Substitutions in an antibody against a VOC domain-containing protein

Target, a VOC domain-containing protein (residues unprefixed): MARALKINHVTLIVDNLEKAGEFYQNELGLEPLAAFRFDYPVMFFKFNDEQQLHLSEWEDTTSFRGHICVQVDDFNSIFFRMKELNVIDVKPWGKVRQLPDGAMQMFVRDPAGNLVEISSTPGGEVDPLIFKDEFYEEGLYVSNRNDFRGFRSDDATLYHK

Starting antibody Fv (heavy chain H: and light chain L:, each numbered sequentially): VH: EVQLVESGGGLVQPGGSLRLSCAASGFNLYWHETHWVRQAPGQGLEWVAYIYPVSGQTSYADSVKGRFTISADTSKNTAYLQMNSLRAEDTAVYYCARFDMKMSSSITLRRLAYWGQGTLVTVSS VL: DIQMTQSPSSLSASVGDRVTITCRASQSINNRLAWYQQKPGKAPKLLIYSATNLQSGVPSRFSGSRSGTDFTLTISSLQPEDFATYYCQQVHSGTTPDTFGQGTKVEIK

This is the structural model for those sequences.
Amino acid sequence: MARALKINHVTLIVDNLEKAGEFYQNELGLEPLAAFRFDYPVMFFKFNDEQQLHLSEWEDTTSFRGHICVQVDDFNSIFFRMKELNVIDVKPWGKVRQLPDGAMQMFVRDPAGNLVEISSTPGGEVDPLIFKDEFYEEGLYVSNRNDFRGFRSDDATLYHK
Amino acid sequence: EVQLVESGGGLVQPGGSLRLSCAASGFNLYWHETHWVRQAPGQGLEWVAYIYPVSGQTSYADSVKGRFTISADTSKNTAYLQMNSLRAEDTAVYYCARFDMKMSSSITLRRLAYWGQGTLVTVSS
Amino acid sequence: DIQMTQSPSSLSASVGDRVTITCRASQSINNRLAWYQQKPGKAPKLLIYSATNLQSGVPSRFSGSRSGTDFTLTISSLQPEDFATYYCQQVHSGTTPDTFGQGTKVEIK
């Protein structure tokens, strides 16, 4: 039986490869890849051995109404840096939150306006100052109950471990 | 303002070596292809090599492959062309240029948009 | 490798003349061709990209066209500053050298 196995890569459209590349490489720490020279304007980065981010520079950027989510190794540092850059966007999905499994979540905009969700690693320490920050809010969700179809601690998590 | 300035040209004997520099300003050379194009006296333009520093990709014309090496030092925002085993036919003005590529609707914009002033290399005994 | 055959190699013209220069690619390069102007002692200057698109700051008397693998640069009314050598360059593939035509020298009659 044929099936899809994994997300191989995501391509984002940007209006300036230098600005976008500096954001993903320097602020989010992605490693650029050596790639074949293509006849279209692309730049490749890897998250790991199996997953990549591709950037393509267009004069006319198309509004991408969805978003990607990237997991980072140090959410605390990235949060304060994204706040310093004034790129945290609380409008589409709310403020910075801690999820029921302890993972942290925030949304930022890259230089081209693409929405990027940033999540913590499972079990990482959270800087207490984040919980007091103006960009933070408590998340709400339904507790596990025997007689209710609600979220349970051993059910599916929002982020893959 | 985007600028490229070549330097390092001069007189050299056949079999000798020379290193050309292409100093960039107004942009970060790391994110762009830098090309070398040469022009022998009274002749047309000949593409020589390129480097794309962010990916490490390089390519060379067959006429220089094995003798020339293109590199970049991004901390100095400068590209280099190391020329070894020089021959009389390598005598030329050497230009560096920035290659730009961008999508516009259904059209890929590909061109050498910015050029330096050139540096003369003369190979003679 | 893609060969660019440019013609004529030179021409003489007067101010006000319409000038036409052609390049032929040895294989399809789609519209991935650029035109450059070079004056003596100066670096080349980009005129046209993607076969037909005028670079910013270039006078509208310059135009480019394509028919299959044949490309044309036209100067509708030659000006004194247009006496120069013109080159085409194919910029088609990442795996092929970006090659130039041989050049066309436009001289005052």
């Amino acid at each position: 039986m044929a099936r899809a196995l994994k997300i191989n890569h995501v391509t984002l459209i940007v209006d300036n490869l230098e600005k976008a590349g500096e954001f993903y490489q320097n602020e989010l720490g992605l490693e650029p890849l050596a790639a074949f020279r293509f006849d279209y304007p692309v730049m490749f980065f890897k998250f790991n051995d199996e997953q990549q981010l591709h950037l393509s520079e267009w004069e006319d950027t198309t509004s991408f109404r969805g978003h990607i989510c990237v997991q980072v190794d140090d959410f605390n540092s990235i949060f304060f840096r994204m706040k310093e850059l004034n790129v945290i966007d609380v409008k589409p999905w709310g403020k910075v939150r801690q999820l029921p499994d302890g993972a942290m979540q925030m949304f930022v905009r890259d230089p081209a306006g693409n929405l990027v969700e940033i999540s913590s690693t499972p079990g990482g320490e959270v800087d207490p100052l984040i919980f007091k920050d103006e960009f933070y809010e408590e998340g709400l969700y339904v507790s596990n109950r025997n007689d209710f179809r609600g979220f349970r601690s051993d059910d599916a998590t929002l982020y893959h471990k | 303002e985007v600028q490229l300035v070549e330097s390092g040209g001069g007189l050299v004997q056949p079999g000798g070596s020379l290193r050309l520099s292409c100093a960039a300003s107004g942009f970060n050379l790391y994110w762009h292809e830098t090309h070398w194009v040469r022009q022998a006296p009274g002749q047309g333009l000949e593409w020589v090599a390129y480097i794309y520093p962010v990916s490490g990709q390089t390519s060379y014309a067959d006429s220089v492959k094995g003798r020339f090496t293109i590199s970049a030092d991004t901390s100095k925002n400068t590209a280099y062309l190391q020329m070894n085993s020089l021959r009389a036919e390598d005598t030329a003005v050497y230009y560096c240029a920035r290659f730009d590529m961008k999508m516009s609707s259904s059209i890929t914009l590909r061109r050498l948009a910015y050029w330096g002033q050139g540096t003369l290399v003369t190979v003679s005994s | 490798d893609i060969q660019m055959t440019q013609s004529p190699s030179s021409l003489s013209a007067s101010v006000g003349d319409r000038v036409t220069i052609t390049c032929r690619a040895s294989q399809s390069i789609n519209n991935r061709l650029a035109w450059y102007q070079q004056k003596p002692g100066k670096a080349p200057k980009l005129l046209i990209y993607s076969a037909t698109n005028l670079q910013s700051g270039v006078p509208s008397r310059f135009s480019g066209s394509r028919s299959g693998t044949d490309f044309t640069l036209t100067i509708s009314s030659l000006q004194p500053e247009d006496f120069a050598t013109y080159y085409c360059q194919q910029v088609h593939s990442g795996t092929t050298p970006d090659t130039f035509g041989q050049g066309t020298k436009v001289e005052i009659k």

All structures and effects on binding here are a prediction model's estimates, presumably reasonable but never measured.

Trial 1. Q: H:G56 in CDR-H2 has no consistent target contact, so what does H:G56T do? A: It gives a predicted gain and becomes the incumbent. Threonine only grazes A34, but H:S55 and H:Q57 add hydrogen bonds to the backbone of A35 and F36, respectively. Replacing flexible glycine may steady the loop.

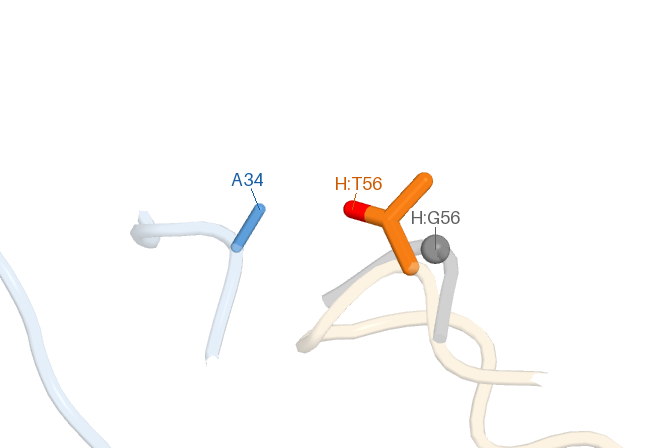
H:G56T near A34, with the old residue gray, the new one orange and the target's residues blue. The close-ups each come from a single predicted structure, whose polar contacts are dashed; a bond that most other predictions lack is treated as absent in the text.

Trial 2. Q: What about H:Y30W + H:L109F + H:R110K + L:T95N? H:Y30 hydrogen-bonds to Q25, H:L109 grazes E59, H:R110 bonds to D39's backbone, and L:T95 has no regular partner. A: A predicted loss follows. Lysine forms a salt bridge with D39, but H:W30 leaves Q25, and in the shifted pose H:W31 leaves E18, G21 and E22. Losing hold of that helix may be the cost.

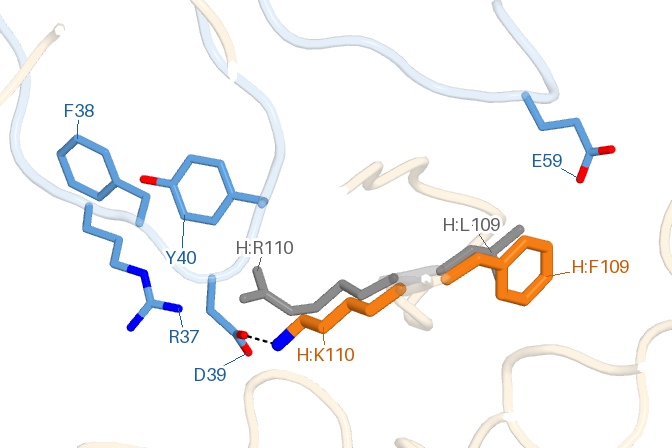
H:R110K and H:L109F with target residues R37 to Y40 and E59.

Trial 3. Q: How does H:W31Y + H:H32N + H:E33Q + H:S55W fare? H:W31 lies against the helix, M43 and F45; H:H32 hydrogen-bonds to E18; H:E33 pairs with R37; and H:S55 bonds backbone to backbone with A35. A: The predicted loss is large. No reliable pose emerges, perhaps because three neighbouring CDR-H1 anchors change together.

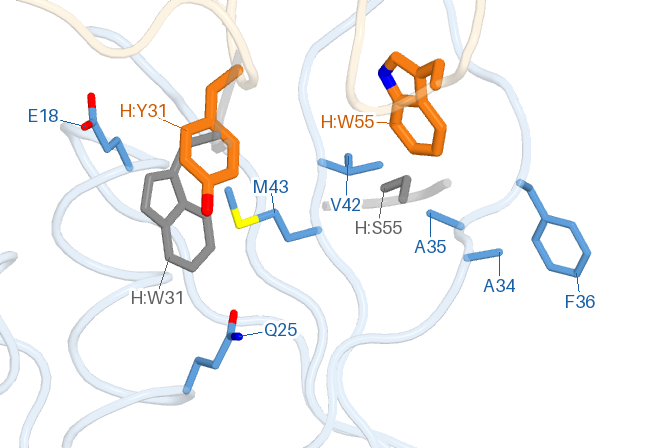
H:W31Y and H:S55W with target residues including E18, Q25, A35 and M43.

Trial 4. Q: H:T108 in CDR-H3 brushes D39, Y40 and P41. What comes of H:T108S? A: The prediction is essentially unchanged, and the incumbent stays. Serine hydrogen-bonds to D39's backbone, which may merely replace a bond to water.

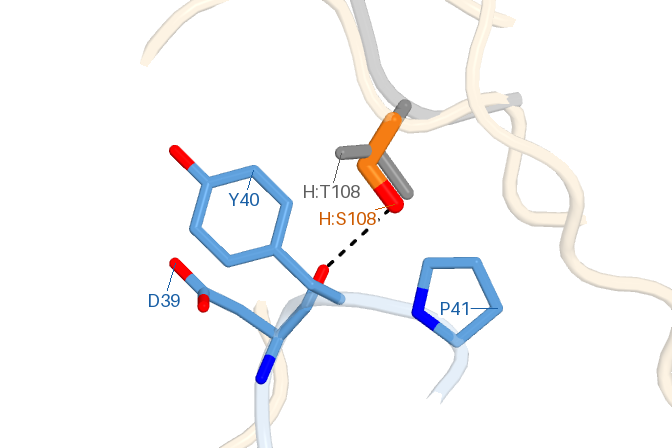
H:T108S beside the target's D39, Y40 and P41.

Trial 5. Q: What happens when L:D98E lengthens the CDR-L3 acid paired with R37? A: It is a predicted tie and is not kept. Glutamate makes the same salt bridge, suggesting that either length serves.

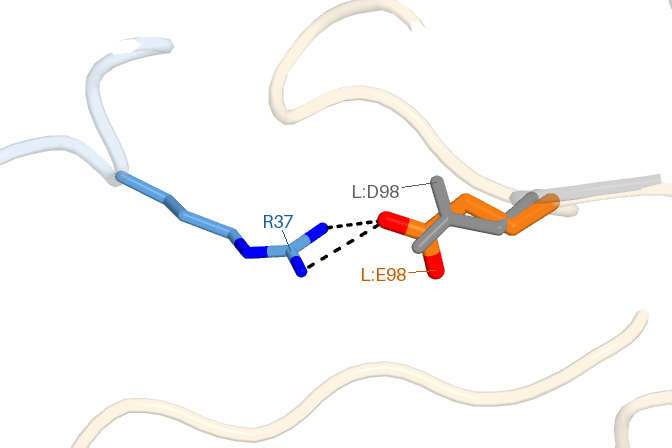
L:D98E beside the target's R37.

Trial 6. Q: What does H:N28V + H:Y50R + H:T108I + L:T95V do? H:N28's backbone bonds to E18, H:Y50 rests against R37, H:T108 brushes D39 to P41, and L:T95 makes no lasting contact. A: It brings a large predicted loss. The antibody cannot be placed with confidence. Repulsion between H:R50 and R37 is plausible but not isolated.

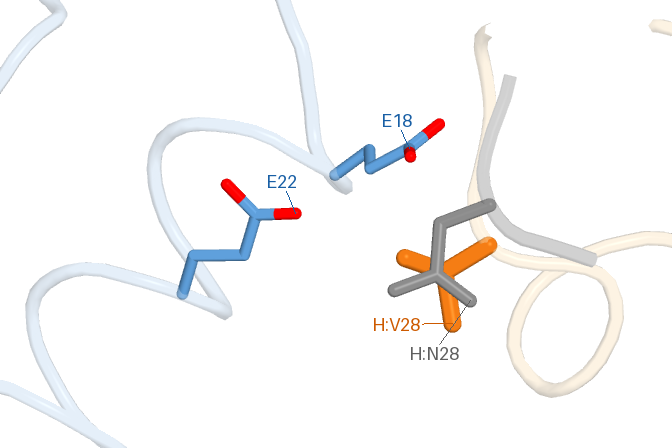
H:N28V with the target's E18 and E22.

Trial 7. Q: H:W31 covers E18, G21, E22, Q25, M43 and F45, hydrogen-bonding to E22. How does H:W31R compare? A: This single substitution causes a large predicted loss. No dependable pose remains. Despite its two glutamates, the patch seems to need a broad nonpolar face more than an opposite charge.

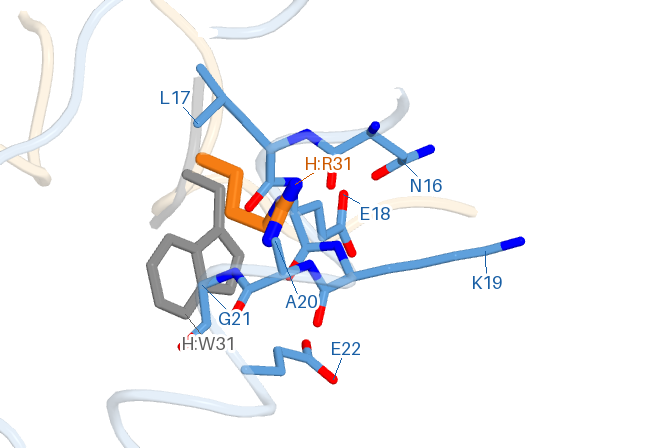
H:W31R overlaid on the incumbent's pose, with target residues N16 to E22.

Trial 8. Q: H:S55 meets A35 through a backbone hydrogen bond. What follows from H:S55Q? A: A predicted gain makes this the incumbent. Glutamine keeps that bond, adds others to the backbone of L33 and F44, and nestles against M43 and F44. Its longer reach probably outweighs H:V54's lost contact with P32.

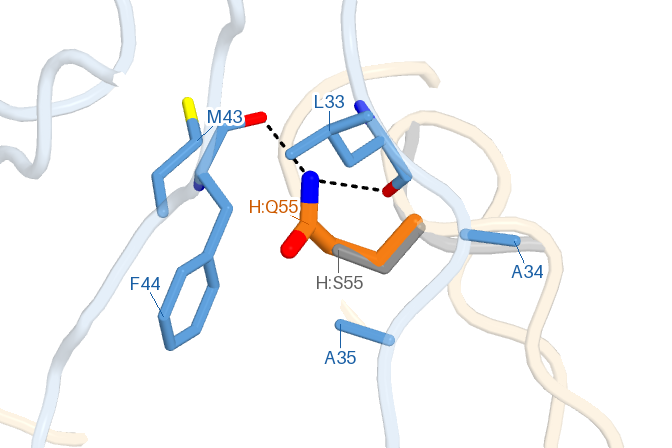
H:S55Q among the target's L33, A34, A35, M43 and F44.

Trial 9. Q: What does H:E33K do where the glutamate forms a salt bridge with R37? A: The result is a large predicted loss. Lysine finds no stable partner, H:Y50 leaves R37, and H:Q55 loses its bonds to L33 and A35. The reversed charge likely repels R37 and unsettles CDR-H2.

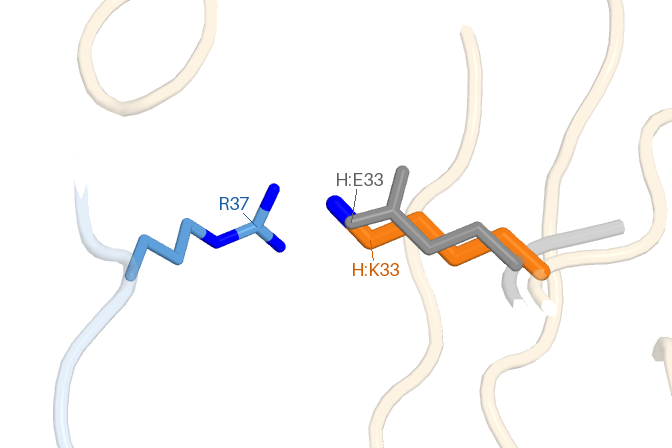
H:E33K with the target's R37.

Trial 10. Q: H:F27 in CDR-H1 skims E18. What about H:F27Y? A: Predicted binding holds level, so phenylalanine stays. Tyrosine touches E18 just as lightly, its hydroxyl apparently adding little.

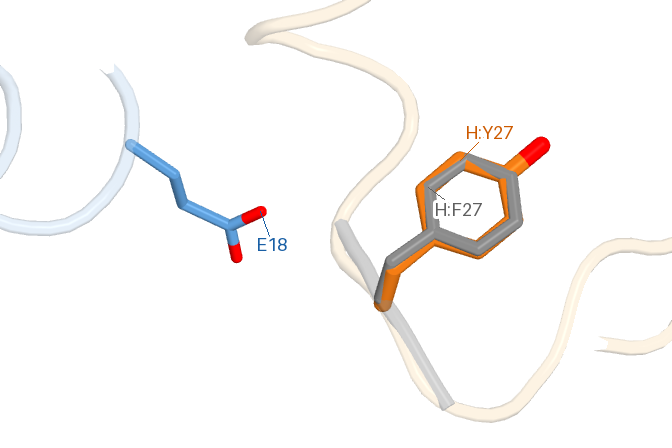
H:F27Y near the target's E18.

Trial 11. Q: H:S104 in CDR-H3 touches and hydrogen-bonds to E59. How does H:S104A fare? A: With no clear predicted change, the incumbent stands. Alanine still leans on E59, so the hydroxyl's bond seems dispensable.

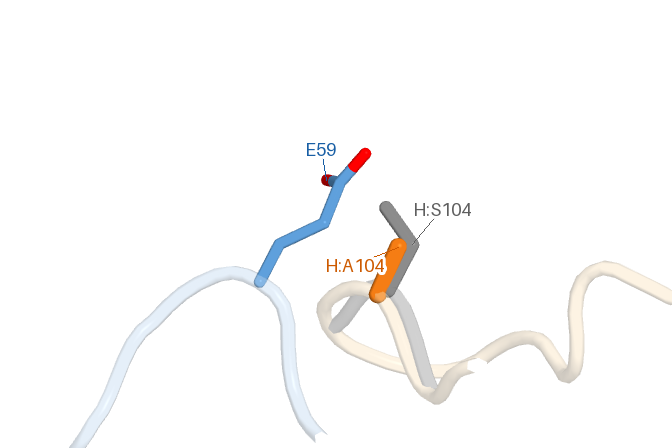
H:S104A beside the target's E59.

Trial 12. Q: H:Q57 bonds to the backbone of A35 and F36 and lies against R37. What does H:Q57H change? A: The prediction barely moves, and glutamine is retained. Histidine keeps the A35 bond and rests on F36. H:Q55 loses its bonds to A35 and F44, possibly offset by new contacts such as H:N28 with E22.

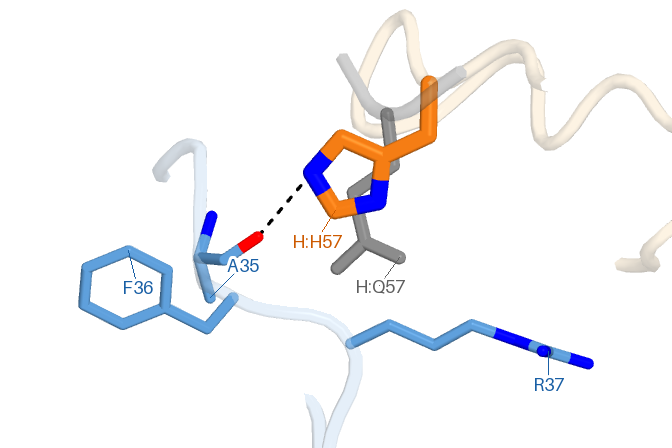
H:Q57H with the target's A35, F36 and R37.

Trial 13. Q: What comes of H:W31F + H:S104R + H:T108V + H:L109I? H:W31 covers the helix and M43, H:S104 bonds to E59, H:T108 brushes D39 to P41, and H:L109 grazes E59. A: Together they yield a predicted gain, and all four enter the incumbent. Phenylalanine still covers E18, G21, E22 and M43, arginine forms a salt bridge with E59, valine settles against Y40, and isoleucine makes no consistent contact. H:Y52 also gains a bond to V42's backbone. Charge pairing and nonpolar packing may both help, but no substitution can be credited alone.

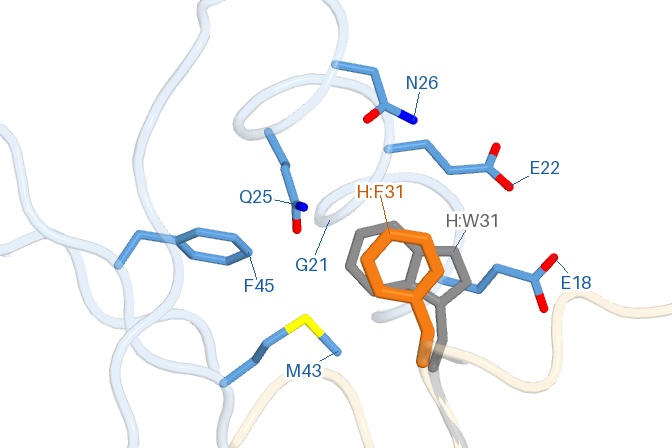
H:W31F with target residues including E18, G21, E22 and M43.

Trial 14. Q: H:T56 now sits against A34. What does H:T56E do? A: Neither gain nor loss is predicted, and threonine remains. Glutamate also rests on A34, fitting the idea that replacing glycine matters more than the particular side chain.

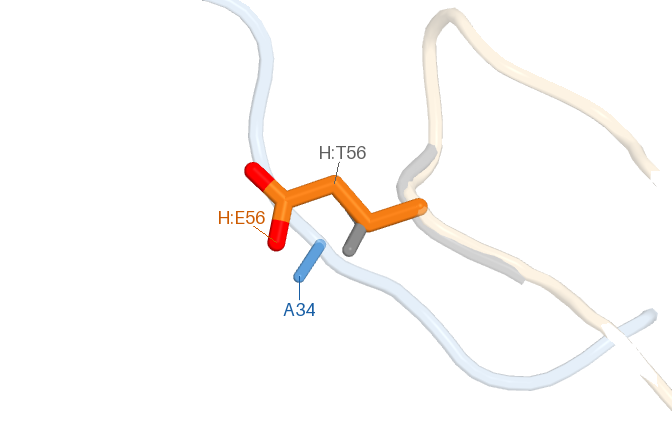
H:T56E beside the target's A34.

Trial 15. Q: How does H:F31Y + H:H32N + H:Q55I + H:K102Y compare? H:F31 covers the helix, H:H32 bonds to E18, H:Q55 bonds to L33, A35 and F44, and H:K102 pairs with E57. A: A large loss is predicted. H:Y31 keeps only E18 and M43, and H:N32 disengages. Isoleucine keeps the A35 backbone bond but lacks an amide for L33 and F44, while H:Y102 gives up the salt bridge. The missing polar contacts probably add up.

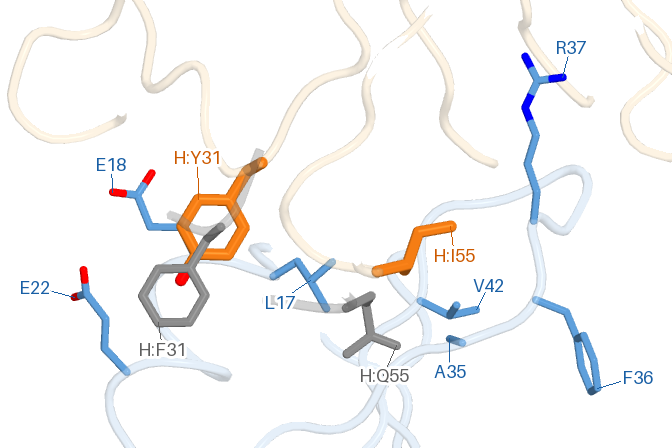
H:Q55I and H:F31Y with target residues including E18, E22, A35, R37 and V42.

Trial 16. Q: What about H:F27R + H:V54T + H:M103N + L:H92K? H:F27 skims E18, H:V54 touches M43 and F45, H:M103 lies against P41 and W58, and L:H92 grazes D39. A: The combination suffers a large predicted loss. Threonine loses F45, while asparagine trades P41 for Y40 and drops a backbone bond to E57. Both new positive side chains make only faint contact. Making two hydrophobic contacts polar is a likely, though unisolated, cause.

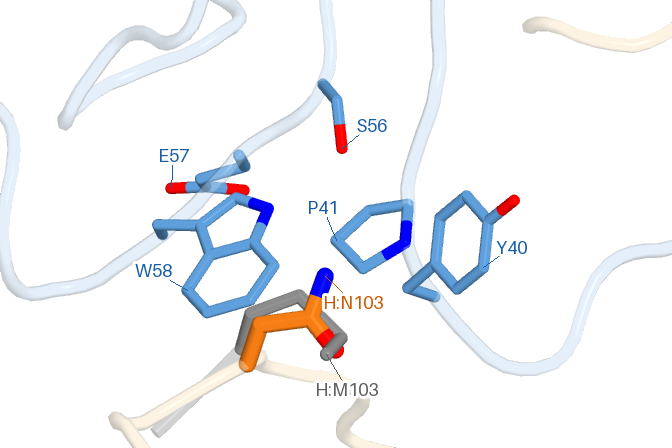
H:M103N with the target's Y40, P41, S56, E57 and W58.

Trial 17. Q: H:H32 presses against E18 and hydrogen-bonds to it. What follows from H:H32K? A: The incumbent stays, as the predicted loss is large. Lysine fails to engage E18, and H:Y52 loses its bond to V42. Histidine's shape and bonding geometry seem to count for more than a positive charge.

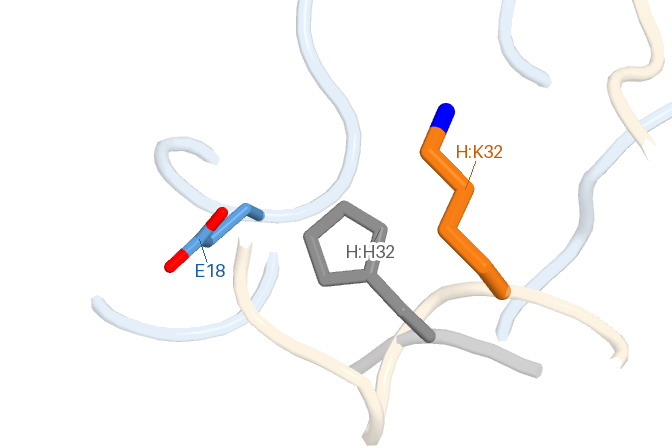
H:H32K with the target's E18.

The best design comes from trial 13 and carries H:W31F + H:S55Q + H:G56T + H:S104R + H:T108V + H:L109I, a large predicted gain over the start with a confidently modelled interface.

Final sequence: VH: EVQLVESGGGLVQPGGSLRLSCAASGFNLYFHETHWVRQAPGQGLEWVAYIYPVQTQTSYADSVKGRFTISADTSKNTAYLQMNSLRAEDTAVYYCARFDMKMRSSIVIRRLAYWGQGTLVTVSS VL: DIQMTQSPSSLSASVGDRVTITCRASQSINNRLAWYQQKPGKAPKLLIYSATNLQSGVPSRFSGSRSGTDFTLTISSLQPEDFATYYCQQVHSGTTPDTFGQGTKVEIK

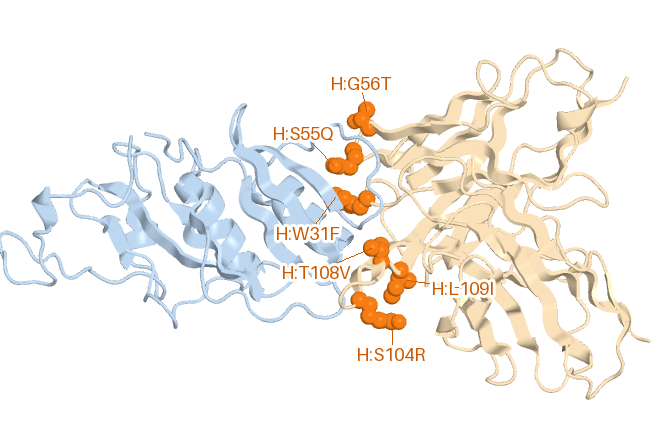
The final complex, with the target pale blue, the antibody pale orange and side chains that differ from the start as orange spheres.

Against the target's helix, the predictions favor a nonpolar aromatic such as H:F31 over G21 and M43, with H:H32 bonding to E18. In CDR-H2 they favor H:Q55's long amide reaching the target's backbone, a side chain in place of H:G56, and probably hydrophobic H:V54. R37 is met by the acids H:E33 and L:D98, while D39, E57 and E59 pair with basic L:R32, H:K102 and H:R104. Nonpolar H:M101, H:M103 and H:V108 cover the patch around Y40, P41 and W58.

The predictions most clearly disfavor a positive side chain at heavy positions 31, 32 or 33, even where target acids lie close. Combined substitutions also caution, less conclusively, against an arginine in place of H:Y50 and polar replacements for H:V54 and H:M103.